Researcher: The target is a THAP4-like heme-binding beta-barrel domain-containing protein from Pseudomonadota, and the binder is a nanobody, numbered sequentially rather than by an antibody scheme.

Target: MFTLDQFRQLAFLQGRWTGDGPDGTPFFEEYAFVDASTLRSTRYADARFAEATDSSTVAFADGIVTSTWNGFSWRASAIGADAAAFEPVEAPSAFSWSRGPDDTLEVVQRWSDDQGRPQQYTLVLRRIRD

Starting design: EVQLQESGGGLVQAGGSLRLSCAASGSISSYIAVGWYRQAPGKQREVVAVISSDGKTLYVDSVKGRFTISRDNAKNTVYLQMNSLKPEDTAVYYCNVQGFLLGVGSEWGKGTLVTVSS

In silico complex, binder last:
Amino acid sequence: MFTLDQFRQLAFLQGRWTGDGPDGTPFFEEYAFVDASTLRSTRYADARFAEATDSSTVAFADGIVTSTWNGFSWRASAIGADAAAFEPVEAPSAFSWSRGPDDTLEVVQRWSDDQGRPQQYTLVLRRIRD
Amino acid sequence: EVQLQESGGGLVQAGGSLRLSCAASGSISSYIAVGWYRQAPGKQREVVAVISSDGKTLYVDSVKGRFTISRDNAKNTVYLQMNSLKPEDTAVYYCNVQGFLLGVGSEWGKGTLVTVSS
């Protein structure tokens, strides 16, 4: 079980970020607390951060931290000041965040293929400074 | 770079069935999952069904028991069997290889229109 203070250690995520997807197409994402117990992830169309195209939430309730996106869900298994890990509840993969060098953020997704072999994909995000 | 082409849409009466296909130009096994999404006029695009690389399936509540997602890895093709169709299922249906919190790098194709008449 987590405390609210442990949940708020997700503050390392706050800000605006950009990265390149598997095909080299850039994406733009913002993490922000919308209240004391909710962190919102908002995907934007471009670097102007003006048109939101998707969103998800990470919420604290009753010692449990849950990430949700369009009816899919994950539960946190670890939260610290520079990393967090989530296991699937109703989702095809686990994921994690961790701070990397030079003000980067690593996002890893892990799953099993059709033969049970572990797979992963790592995405590196770079902070956009105002 | 994987390109996706949707097919199988059309006009069907309520209670009817359609089978959608999504053909990929290359291997999709490096992606977390493949999914079907839909966008009705005036609404945001929403997830419908997802199948992971290990075969696990997830469905939005409104289609559970009526829709079945499946994949044929040898053909790099994903299917959506839609049964007991309702007028509220009317939408453009899109295939996407990543549609989760970190689903990046996918382009949305033109989609395939499904129209369900009452």

How does the nanobody sit?

Modeller: It has no reliably predicted placement, so its contacts are unknown. Every structure we discuss, and every gain, loss or tie, is a computational estimate rather than a measurement. Each variant is built on and compared with the best design so far, the reference.

Researcher: What is your verdict on S29I+I32L+L58Q+F100H, spanning the binder's three binding loops, or CDRs: help, hindrance or neither?

Modeller: A predicted hindrance, so the start remains the reference. This variant also lacks a clear placement, leaving no contacts to explain the decline.

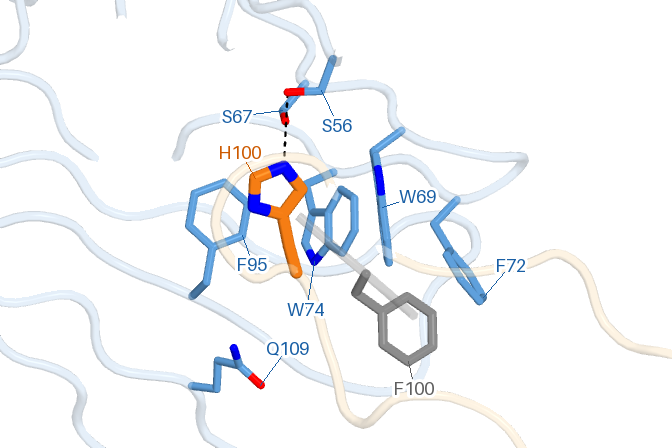
F100H near target W69, W74 and F95, with the old side chain gray, the new one orange and target residues blue. Each close-up shows one of several predicted models, with close polar atoms joined by dashes; the text follows the consensus of the predictions, so the two can differ.

Researcher: If we introduce I32Q+F100V+L101I, in CDR1 and CDR3, should we expect improvement?

Modeller: No, expect no meaningful change, and the reference stays. A placement does emerge: binder Q32 hydrogen-bonds to target S93 and Q109 and rests on W111. Binder V100 meets target W69 and P92, and binder I101 meets target W74, F95 and Q109.

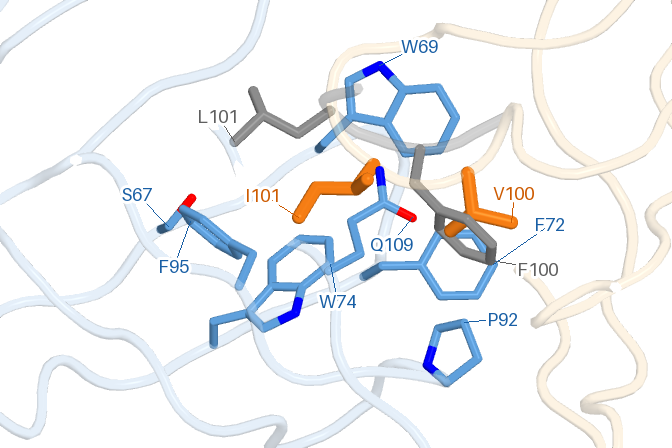
F100V+L101I near target W69, W74, P92 and F95.

Researcher: What would you anticipate from S53R alone, in CDR2?

Modeller: A decline in predicted binding, so it is dropped. Arginine adds bulk and positive charge, but without a dependable structure the cause is unclear.

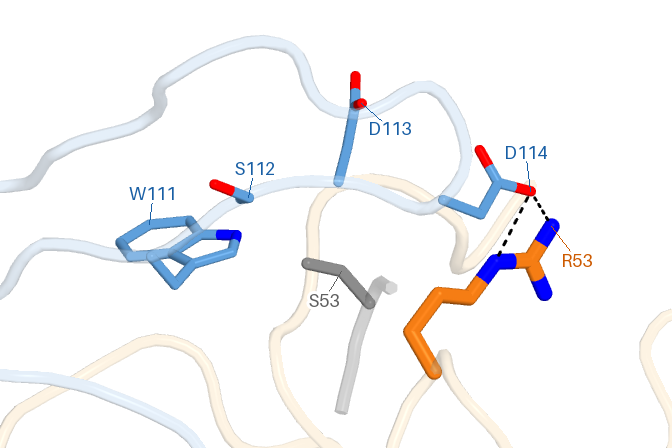
S53R beside target W111, S112, D113 and D114.

Researcher: Could I32L+S53K+S106N, one substitution per loop, cost the binder some grip?

Modeller: Yes, the modelled grip loosens, and we keep the start. The placement stays uncertain, and no single substitution can be blamed.

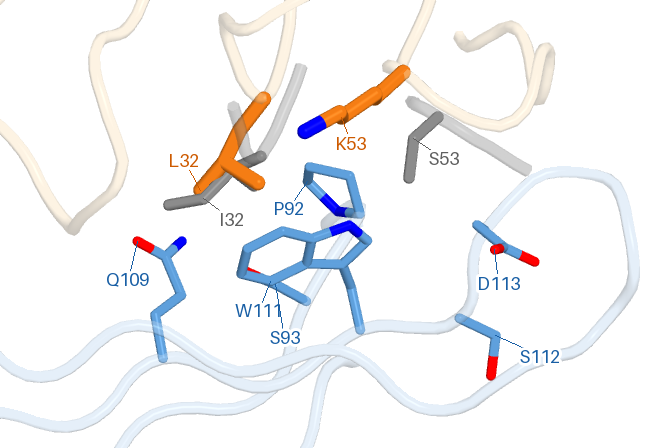
I32L+S53K near target P92, W111 and D113.

Researcher: Does I32L+S53Y+L58V+G99S, again across all three loops, help or hinder?

Modeller: It is predicted to hinder and is set aside, with no trustworthy contacts to say why. I32L appears in three losing variants, but never alone.

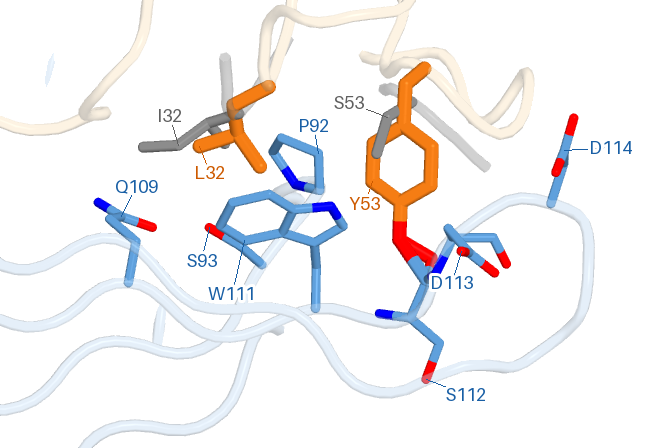
S53Y+I32L near target Q109, W111 and D113.

Researcher: Should we expect S30K+L58Y+L102K, in CDR1, CDR2 and CDR3 respectively, to improve the binder?

Modeller: Yes, improvement is expected, and this becomes the reference. Binder K102 hydrogen-bonds to target S56 and S67, lies against W69 and W74, and bonds through its backbone to target R43. Binder Y58 covers target F72, E90, A91 and P92, bonding to A91's backbone, while binder K30 only grazes target W111. Lysine's long stem and polar tip may suit the mixed surface around binder position 102, though its contribution is not isolated.

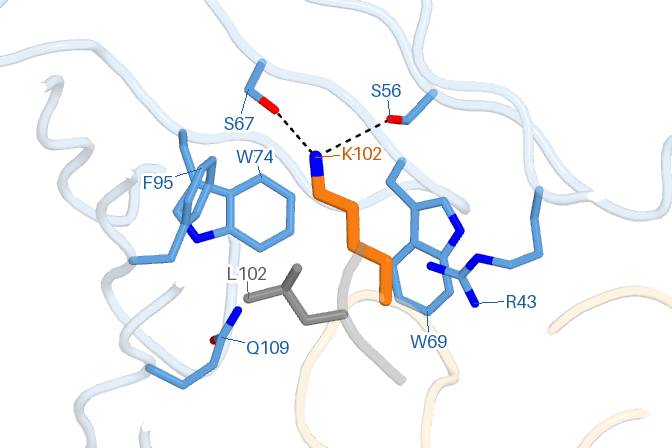
L102K among target R43, S56, S67, W69 and W74.

Researcher: In CDR3, binder V104 touches target F27. What do you anticipate from V104I?

Modeller: A predicted improvement, which we carry forward. Isoleucine keeps that contact and also reaches target R43 and L123, so its extra carbon probably fills space that valine leaves empty.

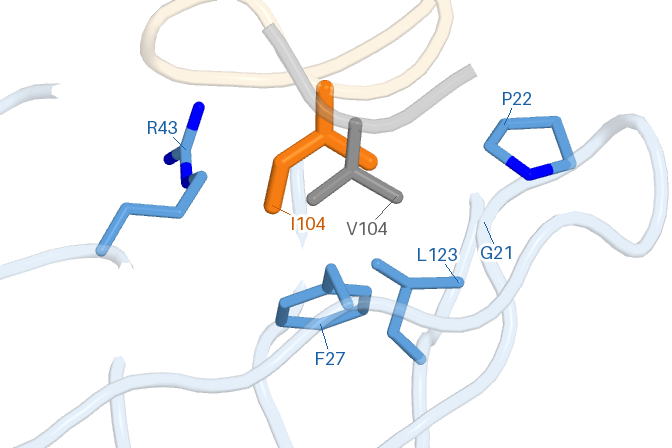
V104I beside target F27, R43 and L123.

Researcher: Binder Y58 now rests on target E90 and A91, hydrogen-bonding to the latter's backbone. Could Y58I cost some grip?

Modeller: No, the computed grip tightens, making this the reference. Binder I58 contacts target F72, E90 and A91. The tyrosine's hydrogen bond goes, as does one from binder S53 to the target S112 backbone, so a better fit of the compact side chain may outweigh both.

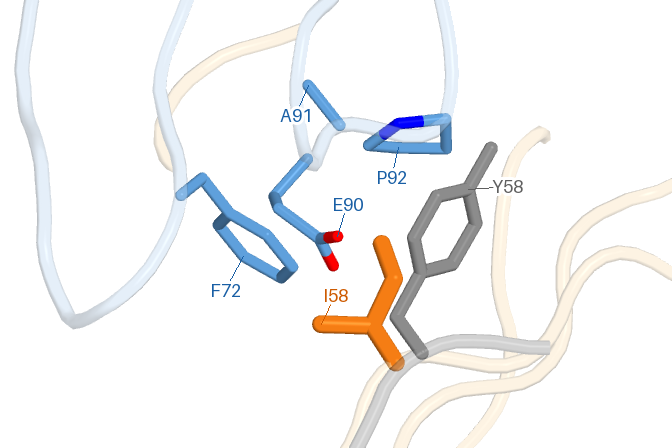
Y58I beside target F72, E90, A91 and P92.

Researcher: In CDR3, the backbones of binder G99 and L101 hydrogen-bond to target Q109, and the leucine leans on target F95 and Q109. Your verdict on G99I+L101R?

Modeller: A predicted help, and both are kept. The backbone bonds survive, binder I99 reaches target P22, and binder R101 lies against target W74 and F95. Binder K102 trades its contacts with target S67 and W74 for a salt bridge to E29 and a hydrogen bond to Y31, and binder S53 regains its bond. Added packing and the new charge pair could both contribute.

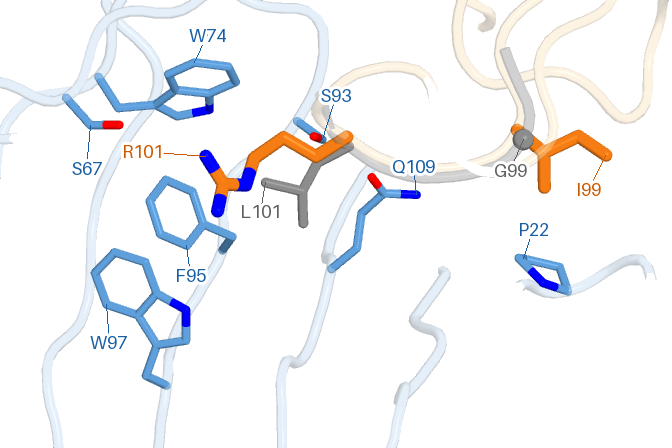
G99I+L101R near target P22, W74, F95 and Q109.

Researcher: Binder S53 bonds to the target S112 backbone, while V34 in CDR1 and K56 in CDR2 make no lasting contact. Should V34A+S53A+K56R improve things?

Modeller: No, expect about the same, so the reference stands. Binder A53 touches target D113, binder R56 hydrogen-bonds to the backbones of target A91 and P92, and binder framework residue N73 bonds to target D114. Losing the serine's bond, and that of binder K102 to target Y31, may offset these gains.

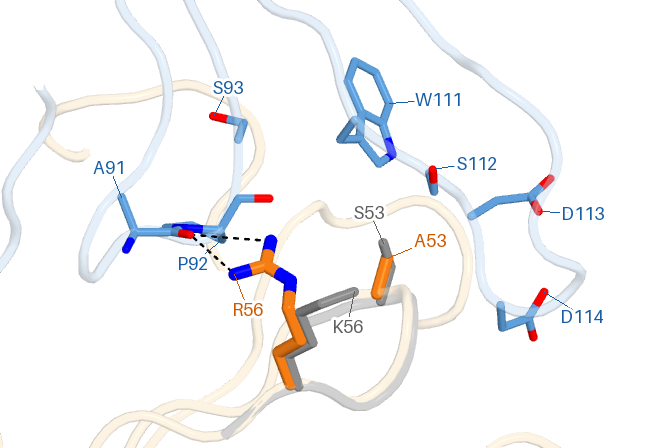
S53A+K56R near target A91, P92, D113 and D114.

Researcher: And what would S53A do alone, replacing that same serine?

Modeller: Essentially nothing to predicted binding, so it is not adopted. Contact with target D113 replaces the hydrogen bond, apparently an even trade.

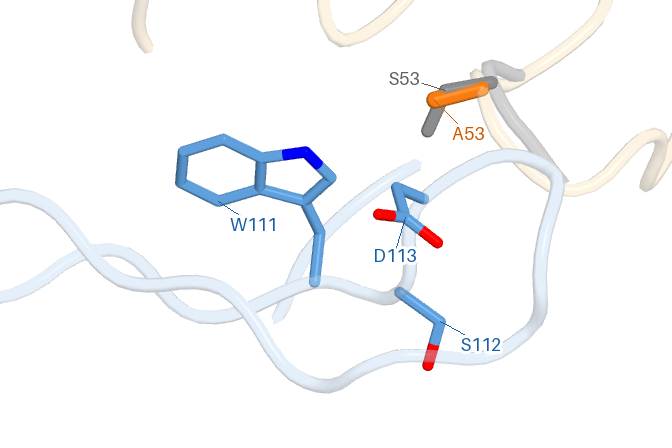
S53A beside target W111, S112 and D113.

Researcher: In CDR3, binder Q98 grazes target W69 and F72. Binder I99 and R101 hold target P22, W74, F95 and Q109, and binder K102 bonds to target E29, Y31, S41, R43 and S56. Could Q98E+I99G+R101Y+K102L cost some grip?

Modeller: Yes, the predicted grip loosens greatly, and the reference holds. Binder E98 settles against target W69 and F72, but binder G99 loses steady contact and binder Y101 meets only target W97. Binder L102 merely brushes target E29, S41 and R43. Leucine cannot reproduce lysine's polar network, a likely part of the loss, although four positions change together.

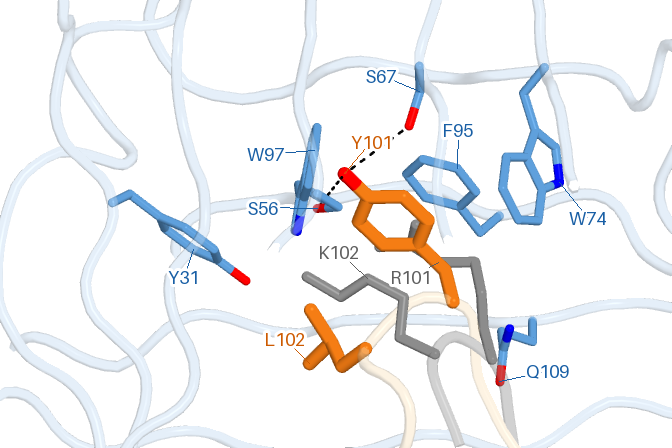
R101Y+K102L near target Y31, S56, W74 and W97.

Researcher: In CDR2, binder D54 touches target S112, and binder I58 touches target F72, E90 and A91. In CDR3, binder F100 contacts target P22, V107, Q109, Y121 and L123. Is D54S+I58F+F100L a help, a hindrance or neither?

Modeller: A large predicted hindrance, so it is discarded. Binder S54 keeps its partner, binder F58 swaps target F72 for P92, and binder L100 loses target V107. Despite new contacts elsewhere, binder I99 and K102 lose bonds to target Q109 and Y31 respectively, and binder I104 leaves target L123. CDR3 may be seated less well, but the responsible substitution is unclear.

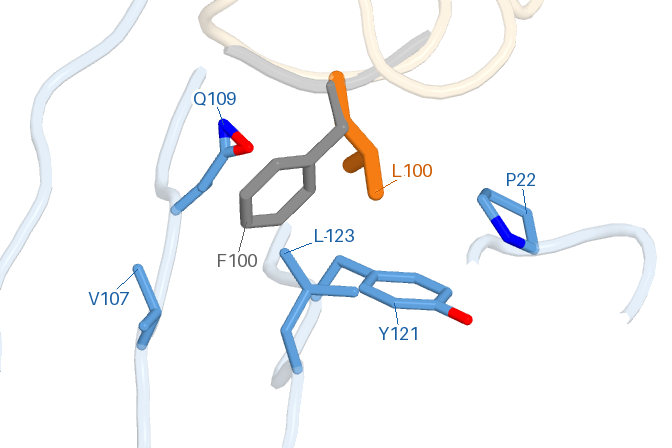
F100L among target P22, V107, Q109, Y121 and L123.

Researcher: With binder S53 still bonded to target S112 and binder K56 unengaged, should we expect a gain from S53A+K56R?

Modeller: No meaningful change is expected, and the reference stays. The alanine again meets target D113, and the arginine bonds to the target backbone at A91 and P92. Binder K102 again loses target Y31, so gains and losses plausibly cancel.

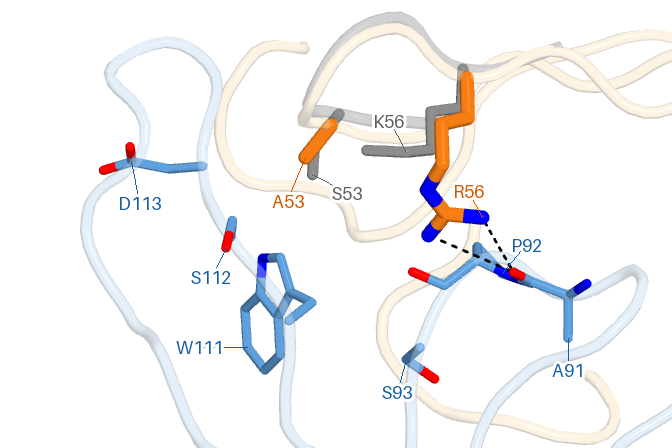
S53A+K56R near target A91, P92, S112 and D113.

Researcher: Binder I32 sits on target P92, Q109 and W111, binder S53 and D54 meet target S112, and binder R101 lies on target W74 and F95. What do you anticipate from I32Y+S53G+D54R+R101K?

Modeller: A steep predicted decline, so none is kept. Binder Y32 adds target S93, binder R54 adds target D113 and G116, and binder K101 retains the arginine's contacts. However, binder G53 only skims the target, binder A33 and S52 leave target P92, and binder F100 leaves target P22. Bulkier residues may displace their neighbours, though the contacts do not clearly explain so large a drop.

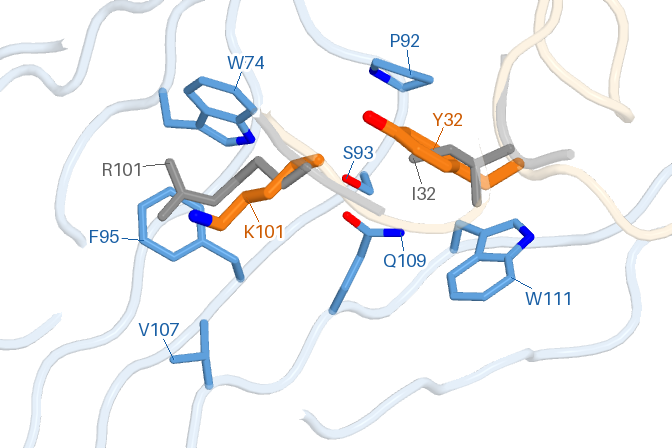
I32Y+R101K near target W74, P92, F95 and W111.

Researcher: In CDR2, binder S52 touches target P92 and binder S53 bonds to target S112. Binder K56 and CDR3's S106 have no steady partner. Could S52A+S53A+K56R+S106D cost some grip?

Modeller: No, the modelled grip tightens, and this becomes the reference. Binder A52 stays on target P92, and binder R56 bonds to the target A91 and P92 backbones. Binder A53 touches target D113 and forms a backbone-to-backbone hydrogen bond with target D114, which also bonds to binder N73. CDR3 gives up its backbone bonds to target Q109, and binder F100 leaves target P22. Since S53A+K56R alone is neutral, S52A, S106D or both seem to matter, perhaps by letting CDR2 settle differently. Binder D106 itself makes no steady contact.

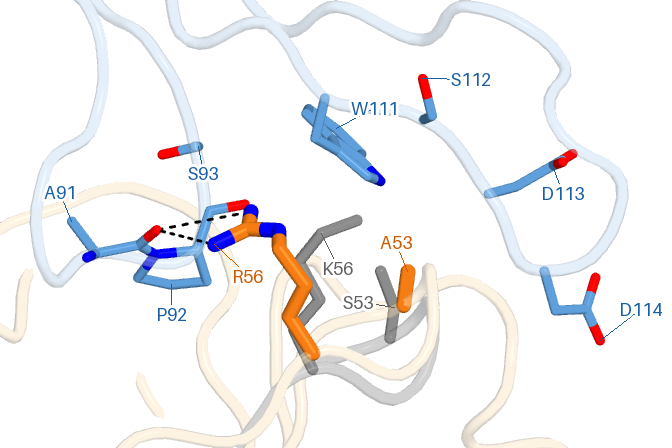
S53A+K56R beside target A91, P92, D113 and D114.

Researcher: Which design is best overall?

Modeller: This one, carrying S30K+S52A+S53A+K56R+L58I+G99I+L101R+L102K+V104I+S106D. It is predicted to be far better than the start, with a confidently modelled interface.

Final design: EVQLQESGGGLVQAGGSLRLSCAASGSISKYIAVGWYRQAPGKQREVVAVIAADGRTIYVDSVKGRFTISRDNAKNTVYLQMNSLKPEDTAVYYCNVQIFRKGIGDEWGKGTLVTVSS

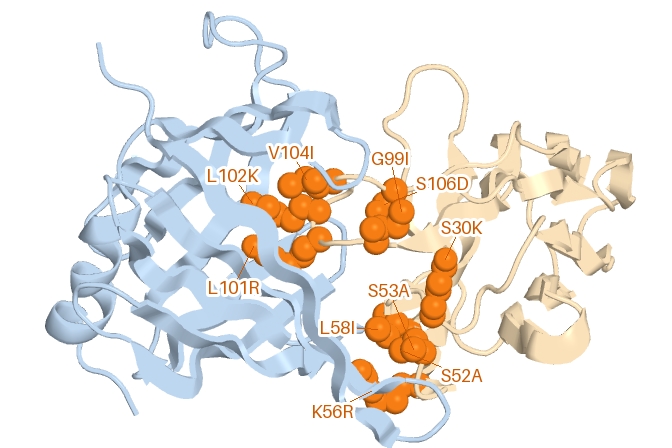
The whole final complex, with the target pale blue, the binder pale orange and side chains that differ from the start as orange spheres.

Researcher: What does this target want from a binder?

Modeller: The predictions favor a CDR3 laid against the target's strands. At binder 102, they favor lysine, pairing with target E29 and bonding to target S41 and S56. Around it they favor packing: binder I99 on target P22, binder F100 on target V107, Y121 and L123, binder R101 along target W74 and F95, and binder I104 on target F27 and R43.

Around target P92, they favor compact hydrophobic residues, binder I32, A52 and I58, with binder R56 bonding to the target backbone and binder A53 beside target D113. Only the isoleucines at binder 58 and 104 have gains traced to single substitutions.

They disfavor arginine at binder 53, and combinations that strip CDR3 of its lysine network, shrink F100 while enlarging I58, or add bulk at binder 32 and 54. Extra hydrogen bonds alone do not guarantee better predicted binding.